The target was the CinA C-terminal domain-containing protein from the Terrabacteria group, possibly one domain of a longer chain. The binder was an 85-residue minibinder, redesigned by one or two edits at a time, each step starting from the best design so far, the incumbent.

Target sequence: MKRVVDRLCKLKKTIATMESCTGGGVANEITNIPGASEAIRFSAVTYSNEYKIKMGVPASTIDQYSVYSMETAIDMSHAISKFADSDYGIGVTGKFCKKDPANPEGRDDLVYINIYDRENQKDYGIEVHSEVTTRRKNKAKVIAAITSHLLEIVK

Starting binder sequence: MSAAERAEVAKLIELVDANIRLFTSYFTMLRPTGEVEAQQAEIARLKVLAERAKKSGDIPQLRGLVAQLKALLERGRAYFRRRQQ

Predicted structure:
């Protein structure tokens, strides 16, 4: 994450996150970096459908595609970028696996992530399969995937 | 047009616009291929029909466009997921 924040500061660009299952973990990793206040000014933890809608996710997206979908992650990233007036927006929604390998339901173990580049109007979707492990380790897996993709996008 | 009909048209326009926006986002994620070009041509055609239906307020036509856009979005989602492997 340090290289991402350093690049944002050098480019004078900002990032915002709208997070659900990660509980603010993406924003936390960004704010751990010295000088991050120049790169991140606002992020939201929208832990309910009601507050996703209040923060600008269209109700129709959730109604048509579920809160647990790439479509909702896209609209979360767009909504937070618009709200925070940021150059990048990140949306994270999904479920962590319940650690039962005898009942491995694929879609119920997906985390949907979208990184939105507002200037270029380009989206970068990521699907992360959660593992049978702690919620903390699954959050770290999601954050690592986001970090590696940001290193390719922010240049 | 009645108040109930105006409300239905507004709702359907919101669904049309939402699905066009969401498909556009999927399209920016995909590498150019023959399938992606075919999907792009289809969305361009549906956008033209959507503008006409919005101006006329034709409820059956707007409902049909919502259904077609959802089907196209499903094609895009399936193609994106396959390319992630």
């Amino acid at each position: 994450m340090k290289r991402v924040v350093d690049r944002l500061c050098k480019l004078k660009k900002t990032i915002a996150t709208m997070e659900s299952c990660t509980g603010g973990g993406v924003a936390n990793e960004i704010t751990n970096i010295p000088g991050a206040s120049e790169a991140i000014r606002f992020s939201a933890v929208t832990y309910s459908n009601e507050y996703k809608i209040k923060m600008g996710v269209p109700a129709s997206t959730i109604d048509q595609y579920s809160v647990y979908s790439m479509e909702t992650a896209i609209d979360m990233s767009h909504a937070i970028s618009k709200f925070a007036d940021s150059d990048y927006g990140i949306g994270v929604t999904g479920k962590f696996c319940k650690k039962d390998p005898a009942n491995p339901e694929g879609r119920d173990d997906l985390v949907y992530i979208n990184i939105y580049d507002r200037e270029n109007q380009k989206d970068y979707g990521i699907e992360v399969h959660s593992e049978v492990t702690t919620r903390r380790k699954n959050k770290a897996k999601v954050i690592a995937a986001i970090t590696s993709h940001l290193l390719e996008i922010v240049k | 047009m009645s108040a109930a009909e105006r409300a239905e048209v507004a709702k359907l326009i919101e669904l049309v616009d939402a699905n066009i926006r969401l498909f556009t986002s999927y399209f920016t994620m995909l590498r150019p291929t023959g399938e992606v070009e075919a999907q792009q041509a289809e969305i361009a055609r549906l956008k033209v029909l959507a503008e006409r239906a919005k101006k006329s307020g034709d409820i059956p036509q707007l409902r049909g466009l919502v259904a077609q856009l959802k089907a196209l979005l499903e094609r895009g989602r399936a193609y994106f997921r396959r390319r992630q492997q």

Every structure described here was modelled, and whether an edit helped or hurt binding was likewise a computed prediction that no experiment has checked.

The starting design laid two of its helices on the target. Helix 1 did most of the work. Near its start, L15 packed on the target's Q64 and N19 hydrogen-bonded to Q64 and Y65. R21 formed a salt bridge with D75, and L22 lay against Y65, E71 and I74. Further along, S25 and Y26 combined packing with hydrogen bonds to D123 and E71 respectively, T28 packed on K122 and hydrogen-bonded to the backbone of D123, and M29 packed on I74, D123 and G125. Helix 3 added L73 on Y65, F80 on G125, and two salt bridges, R77 with E71 and R81 with E127. The target surface was thus a patch of helix residues, some greasy and some acidic, beside a strand edge running from Q121 to E127.

The first step made the edit N19D on helix 1. It was predicted to weaken binding, so the starting design remained the incumbent. N19 had hydrogen-bonded to both Q64 and Y65, whereas D19 kept only the bond to Y65. The swap changed a neutral amide into a negatively charged acid of similar size, and the lost partner probably accounts for some of the drop.

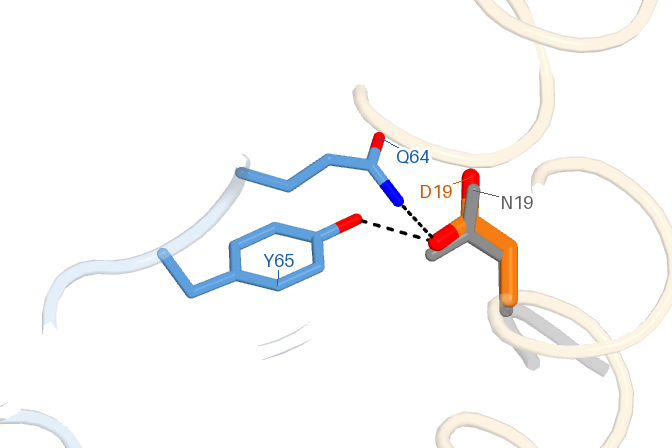
Close-up of N19D, with the old side chain in gray, the new one in orange, and the target's Q64 and Y65 in blue. Each close-up shows one of several predicted models, with close polar atoms joined by dashes; the description keeps to bonds found in a majority of the models.

The next step joined two edits, Y26A/R81K, one on each contacting helix. Predicted binding was far weaker, and neither edit was kept. Y26 had packed on M70, E71 and I74 and hydrogen-bonded to E71, while R81 had paired with E127. Neither replacement could be placed with confidence, so their new contacts are unknown. Alanine has no ring or hydroxyl to replace what tyrosine offered, which may have mattered, but the pair was never separated and the blame can't be assigned.

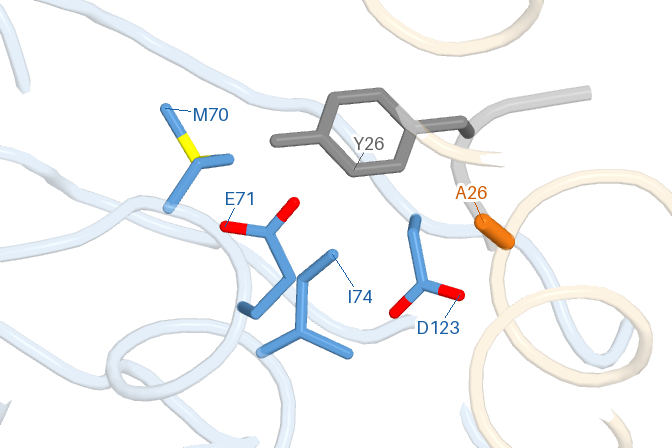
Close-up of Y26A beside the target's M70, E71, I74 and D123.

S25K came next, placing a long, positively charged side chain where a small polar one had been. It was predicted to weaken binding by a wide margin, and the incumbent stood. S25 had packed on I74 and D123 and hydrogen-bonded to D123. K25 turned to other partners, packing on I74 and H78 and forming a salt bridge with D75, the residue R21 already engaged. Y26 also lost its hydrogen bond to E71. The new salt bridge evidently did not make up for these changes, perhaps because lysine was simply too large for this spot.

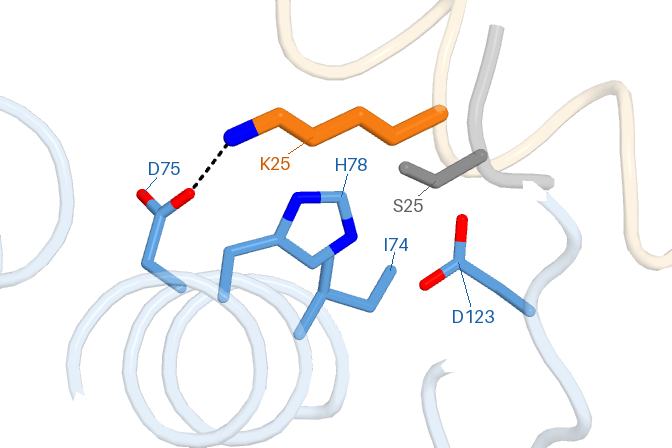
Close-up of S25K with the target's I74, D75, H78 and D123.

L22I then exchanged one greasy side chain for another of the same size but different branching. Predicted binding was weaker, and L22 stayed. Leucine had packed on Y65, E71 and I74; isoleucine kept only E71, and Y26 again lost its hydrogen bond to E71. Since the two side chains are equally greasy, shape seems the likelier reason.

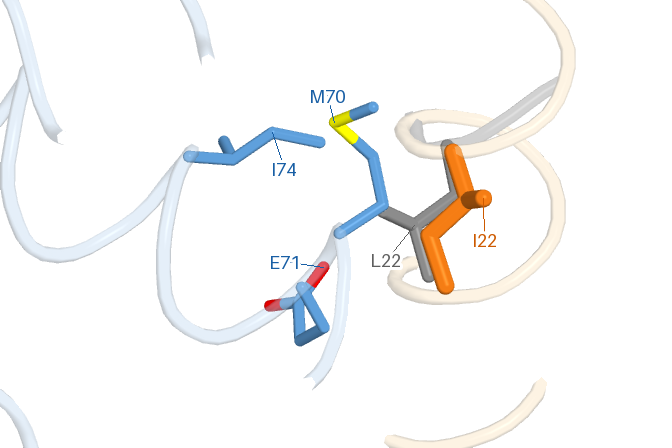
Close-up of L22I near the target's M70, E71 and I74, with the old binder laid onto the new pose.

At the outer edge of helix 1, the following step tried E14K, reversing a charge. This too was expected to weaken binding, and it was not carried forward. E14 had only grazed the target's S60, and K14 did the same, so the contacts do not explain the result.

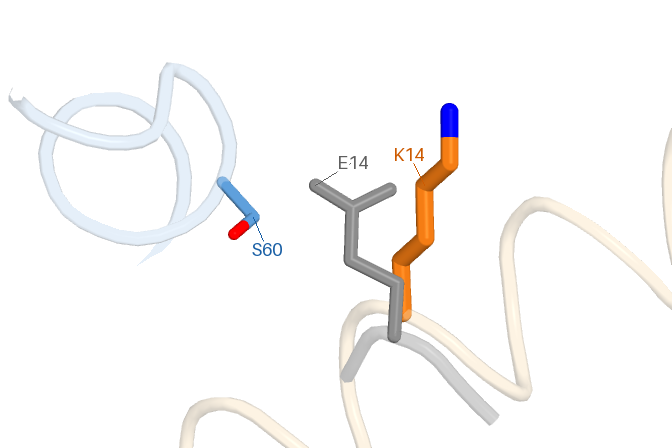
Close-up of E14K and the target's S60.

The next step paired K70R/L73H on helix 3. Together they were predicted to weaken binding, leaving the incumbent unchanged. Position 70 lay at the fringe of Q64 and Y65 before and after, and H73 still packed on Y65 as L73 had. The recorded loss was elsewhere: Y26 no longer hydrogen-bonded to E71. Histidine is more polar than leucine, which may suit a packing position less well, but the two edits were tested only as a pair.

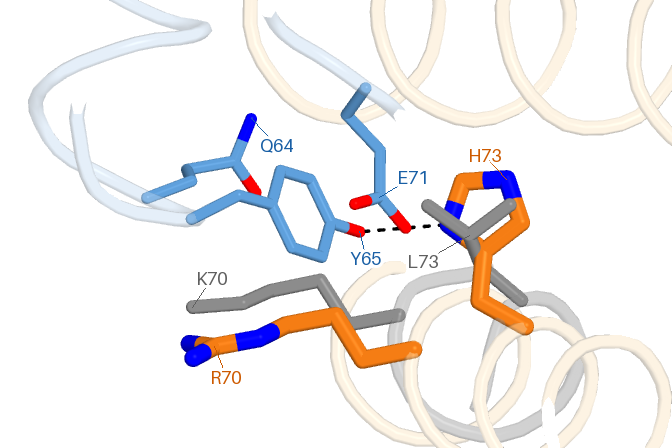
Close-up of L73H and K70R with the target's Q64, Y65 and E71.

R21V removed a positive charge from the middle of helix 1. Predicted binding fell sharply, and R21 was retained. The arginine had formed a salt bridge with D75; the valine could not be placed with confidence. Valine is uncharged and cannot pair with an acid, so D75 was probably left without its partner.

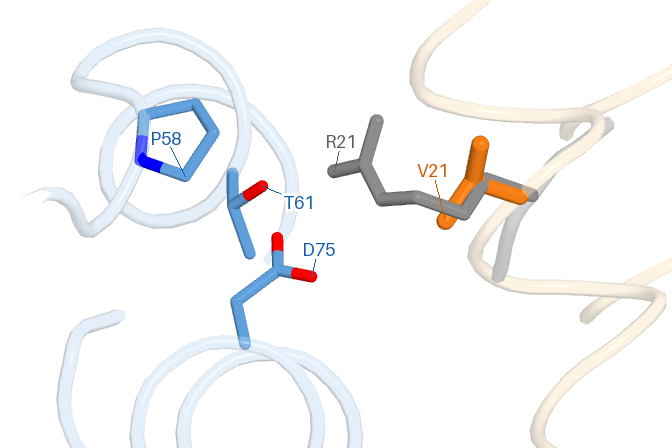
Close-up of R21V by the target's P58, T61 and D75, with the variant laid onto the earlier design's pose.

A similar exchange followed on helix 3, R77I. It was predicted to weaken binding, though less severely than R21V, and was dropped. R77 had formed a salt bridge with E71, while I77 packed on M70 instead. M29 also gained packing on M70, and K70 a hydrogen bond to the backbone of Q64, but Y26 lost both its packing on E71 and its hydrogen bond to it. With two binder residues letting go of E71, the extra greasy contact was apparently a poor trade.

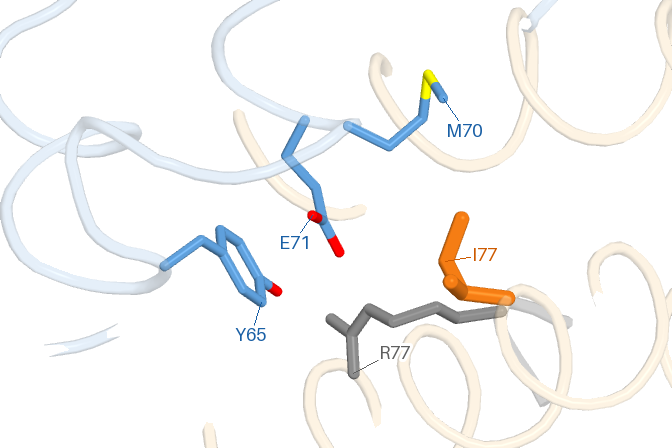
Close-up of R77I and the target's Y65, M70 and E71.

M29V shortened a greasy side chain near the end of helix 1. The prediction was weaker binding, and M29 was kept. Methionine had packed on I74, D123 and G125; valine packed on K122 and Y124 instead. The shorter side chain probably could not cover the same ground.

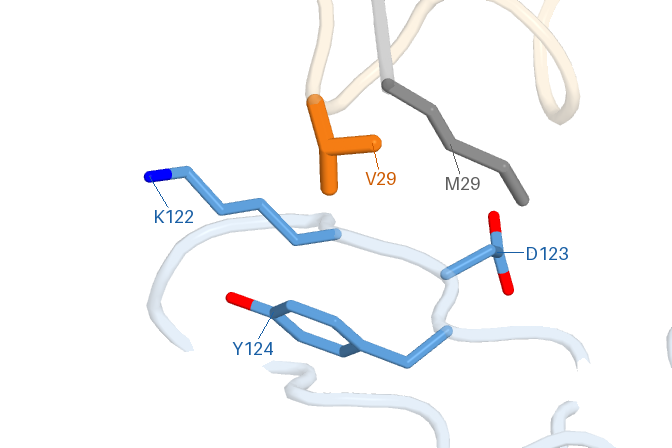
Close-up of M29V with the target's K122, D123 and Y124, the old binder laid onto the new pose.

The run then returned to position 21 with R21H. Predicted binding was essentially unchanged, and with no gain to justify a switch, the incumbent kept its arginine. H21 replaced the salt bridge to D75 with a hydrogen bond to the same residue and added packing on H78. Keeping a polar link to D75 may be why histidine held level where valine had not.

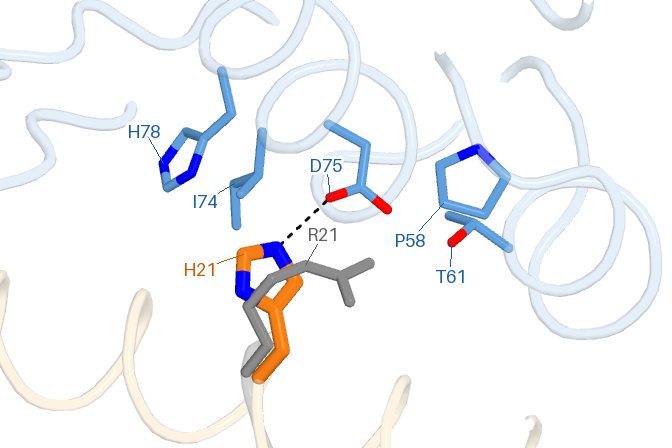
Close-up of R21H among the target's P58, T61, I74, D75 and H78.

A18M lengthened a small side chain on helix 1. It was predicted to strengthen binding and became the new incumbent. A18 had only skimmed S60 and Q64, whereas M18 packed on S60, T61 and Q64, and E14 gained a hydrogen bond to S60. The longer, greasy side chain probably filled space that alanine had left open.

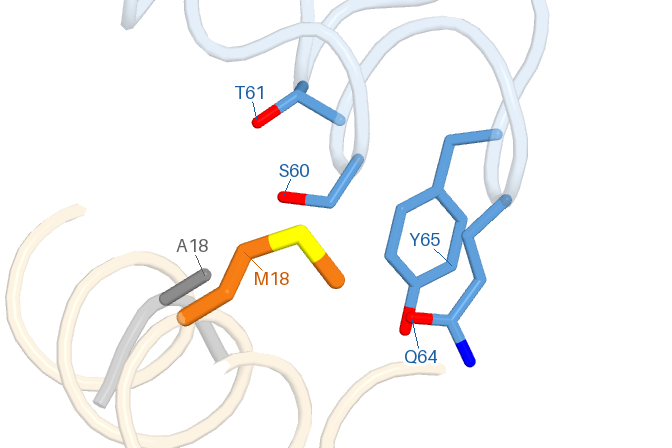
Close-up of A18M over the target's S60, T61, Q64 and Y65.

N19D was then tried again, now alongside M18. Predicted binding was weaker once more, and the incumbent held. N19 had been packing on Y65 and hydrogen-bonding to it; D19 scarcely met that residue. The modelled pose also shifted: M18 left S60, T61 and Q64 for E71, L22 gained packing on M70, and S25 gained a hydrogen bond to N114. The added negative charge again looks unhelpful here, although the shift makes the cause harder to isolate.

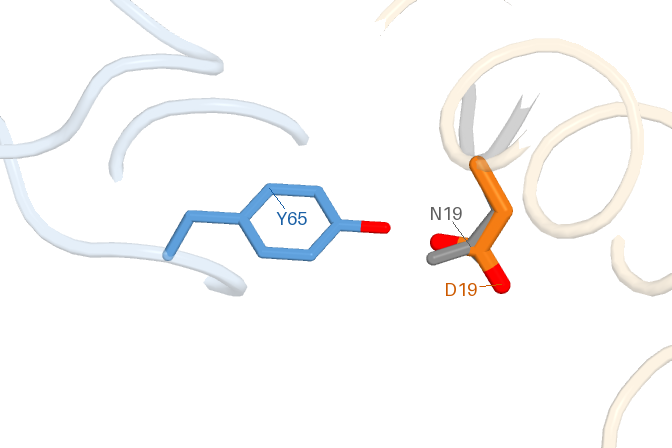
Close-up of N19D at the target's Y65, with the old binder laid onto the new pose.

The double edit N19S/R21L came next. It was predicted to weaken binding, and neither change was adopted. S19 had no steady contact with the target, and L21 merely brushed I74, H78 and D123 where R21 had paired with D75. The pose moved as in the previous step, with M18 again giving up its three contacts. Both new side chains were poorer in polar reach, but their shares of the loss cannot be separated.

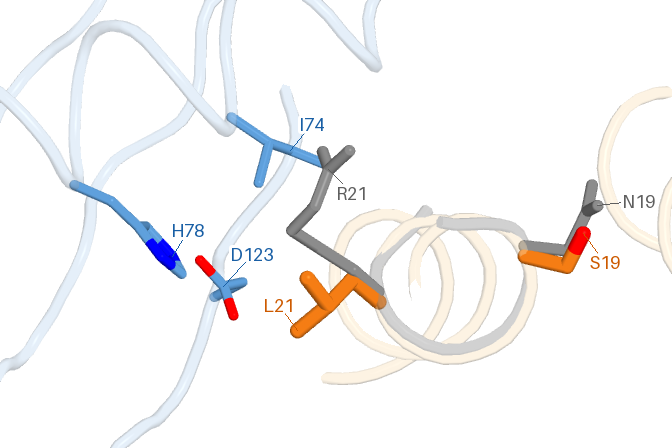
Close-up of R21L and N19S near the target's I74, H78 and D123, with the old binder laid onto the new pose.

R21K kept the positive charge at position 21. Even so, predicted binding was much weaker, and arginine stayed. K21 retained the salt bridge with D75 and even packed on I74, so its own contacts do not explain the fall. The same shift in pose recurred, costing M18 its packing on S60, T61 and Q64, and that may be part of the answer.

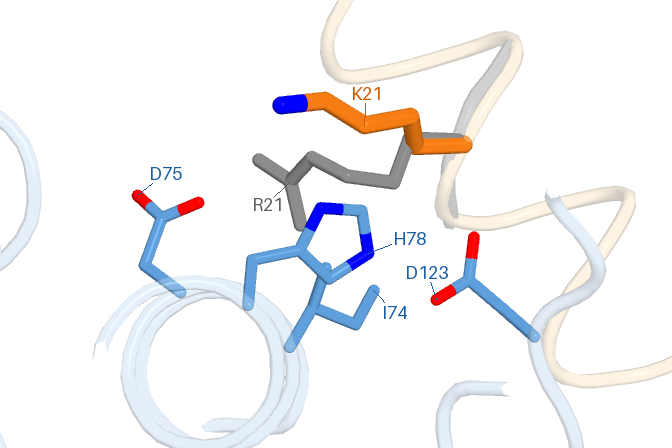
Close-up of R21K with the target's I74, D75, H78 and D123, the old binder laid onto the new pose.

F80G stripped an aromatic side chain from helix 3. Binding was predicted to be far weaker, and the incumbent was unchanged. F80 had packed on G125, while G80 could not be placed with confidence. Glycine has no side chain to pack, which likely explains much of the loss.

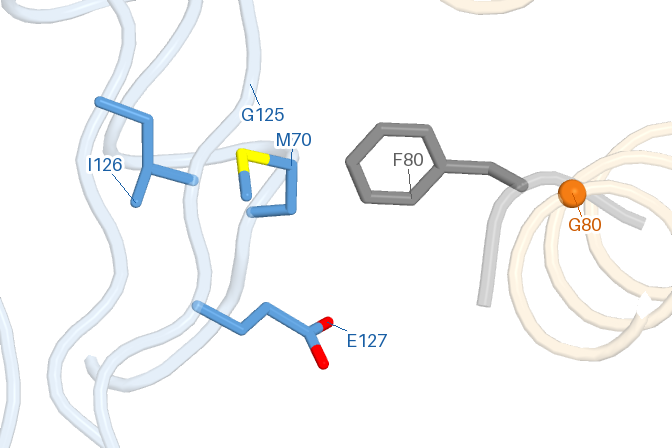
Close-up of F80G by the target's M70, G125, I126 and E127, with the variant laid onto the earlier design's pose.

I43M/E74D changed helix 2 and helix 3 together. The pair was predicted to strengthen binding and was carried forward as the new incumbent. The contacts offer little explanation: position 43 had no steady contact with the target before or after, D74 just reached Y65 where E74 had not, and L73 lost its packing on E71. Which edit helped is unknown.

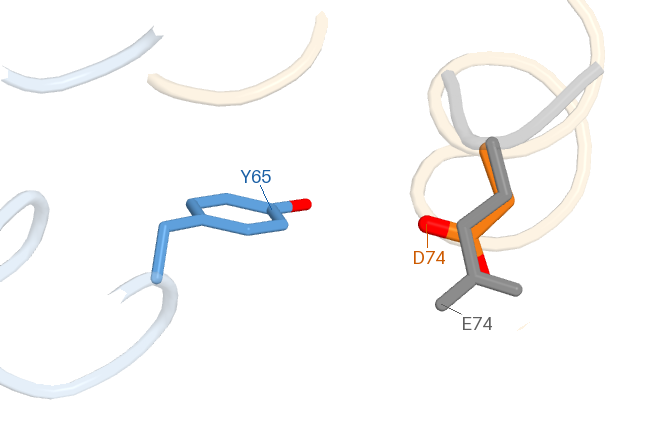
Close-up of E74D and the target's Y65.

F80W enlarged the aromatic side chain at position 80. Predicted binding was stronger, and the edit was accepted. F80 had packed on M70 and G125; W80 kept both and added E127. Tryptophan's larger aromatic surface probably accounts for the wider contact.

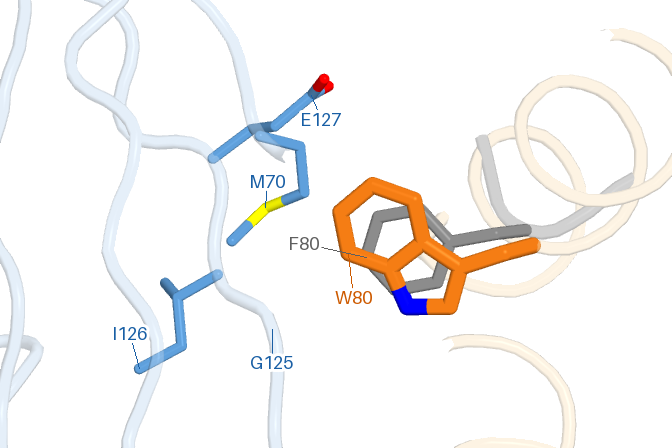
Close-up of F80W with the target's M70, G125, I126 and E127.

That design was the best of the run, carrying A18M, I43M, E74D and F80W, and its predicted binding was far stronger than the starting design's.

Final binder sequence: MSAAERAEVAKLIELVDMNIRLFTSYFTMLRPTGEVEAQQAEMARLKVLAERAKKSGDIPQLRGLVAQLKALLDRGRAYWRRRQQ

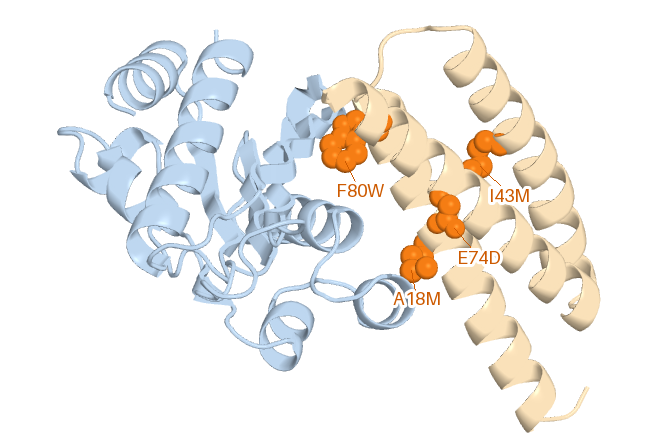
The whole final complex, with the target in pale blue, the binder in pale orange, and the side chains that differ from the start as orange spheres.

Taken together, the predictions favor a binder that lays one helix along the target's S60 to H78 region and a second beside it, reaching G125 and E127. On the first helix, they favor a long, greasy side chain at 18 over S60, T61 and Q64, leucine at 22, and methionine at 29. Position 19 favors a neutral asparagine by Y65 over an acid, and 25 favors a small polar residue by D123 over lysine. Position 21 needs a polar partner for D75: arginine served well and histidine matched it in the starting background, but lysine did not, so charge alone is not enough. On the second helix, arginine at 77 suits E71, and a large aromatic at 80 suits M70 and G125, with tryptophan ahead of phenylalanine and glycine to be avoided. The evidence is softer for Y26, R81, K70 and L73, which were altered only in pairs; keeping them is the cautious choice. The benefit of I43M/E74D is likewise best treated as belonging to the pair.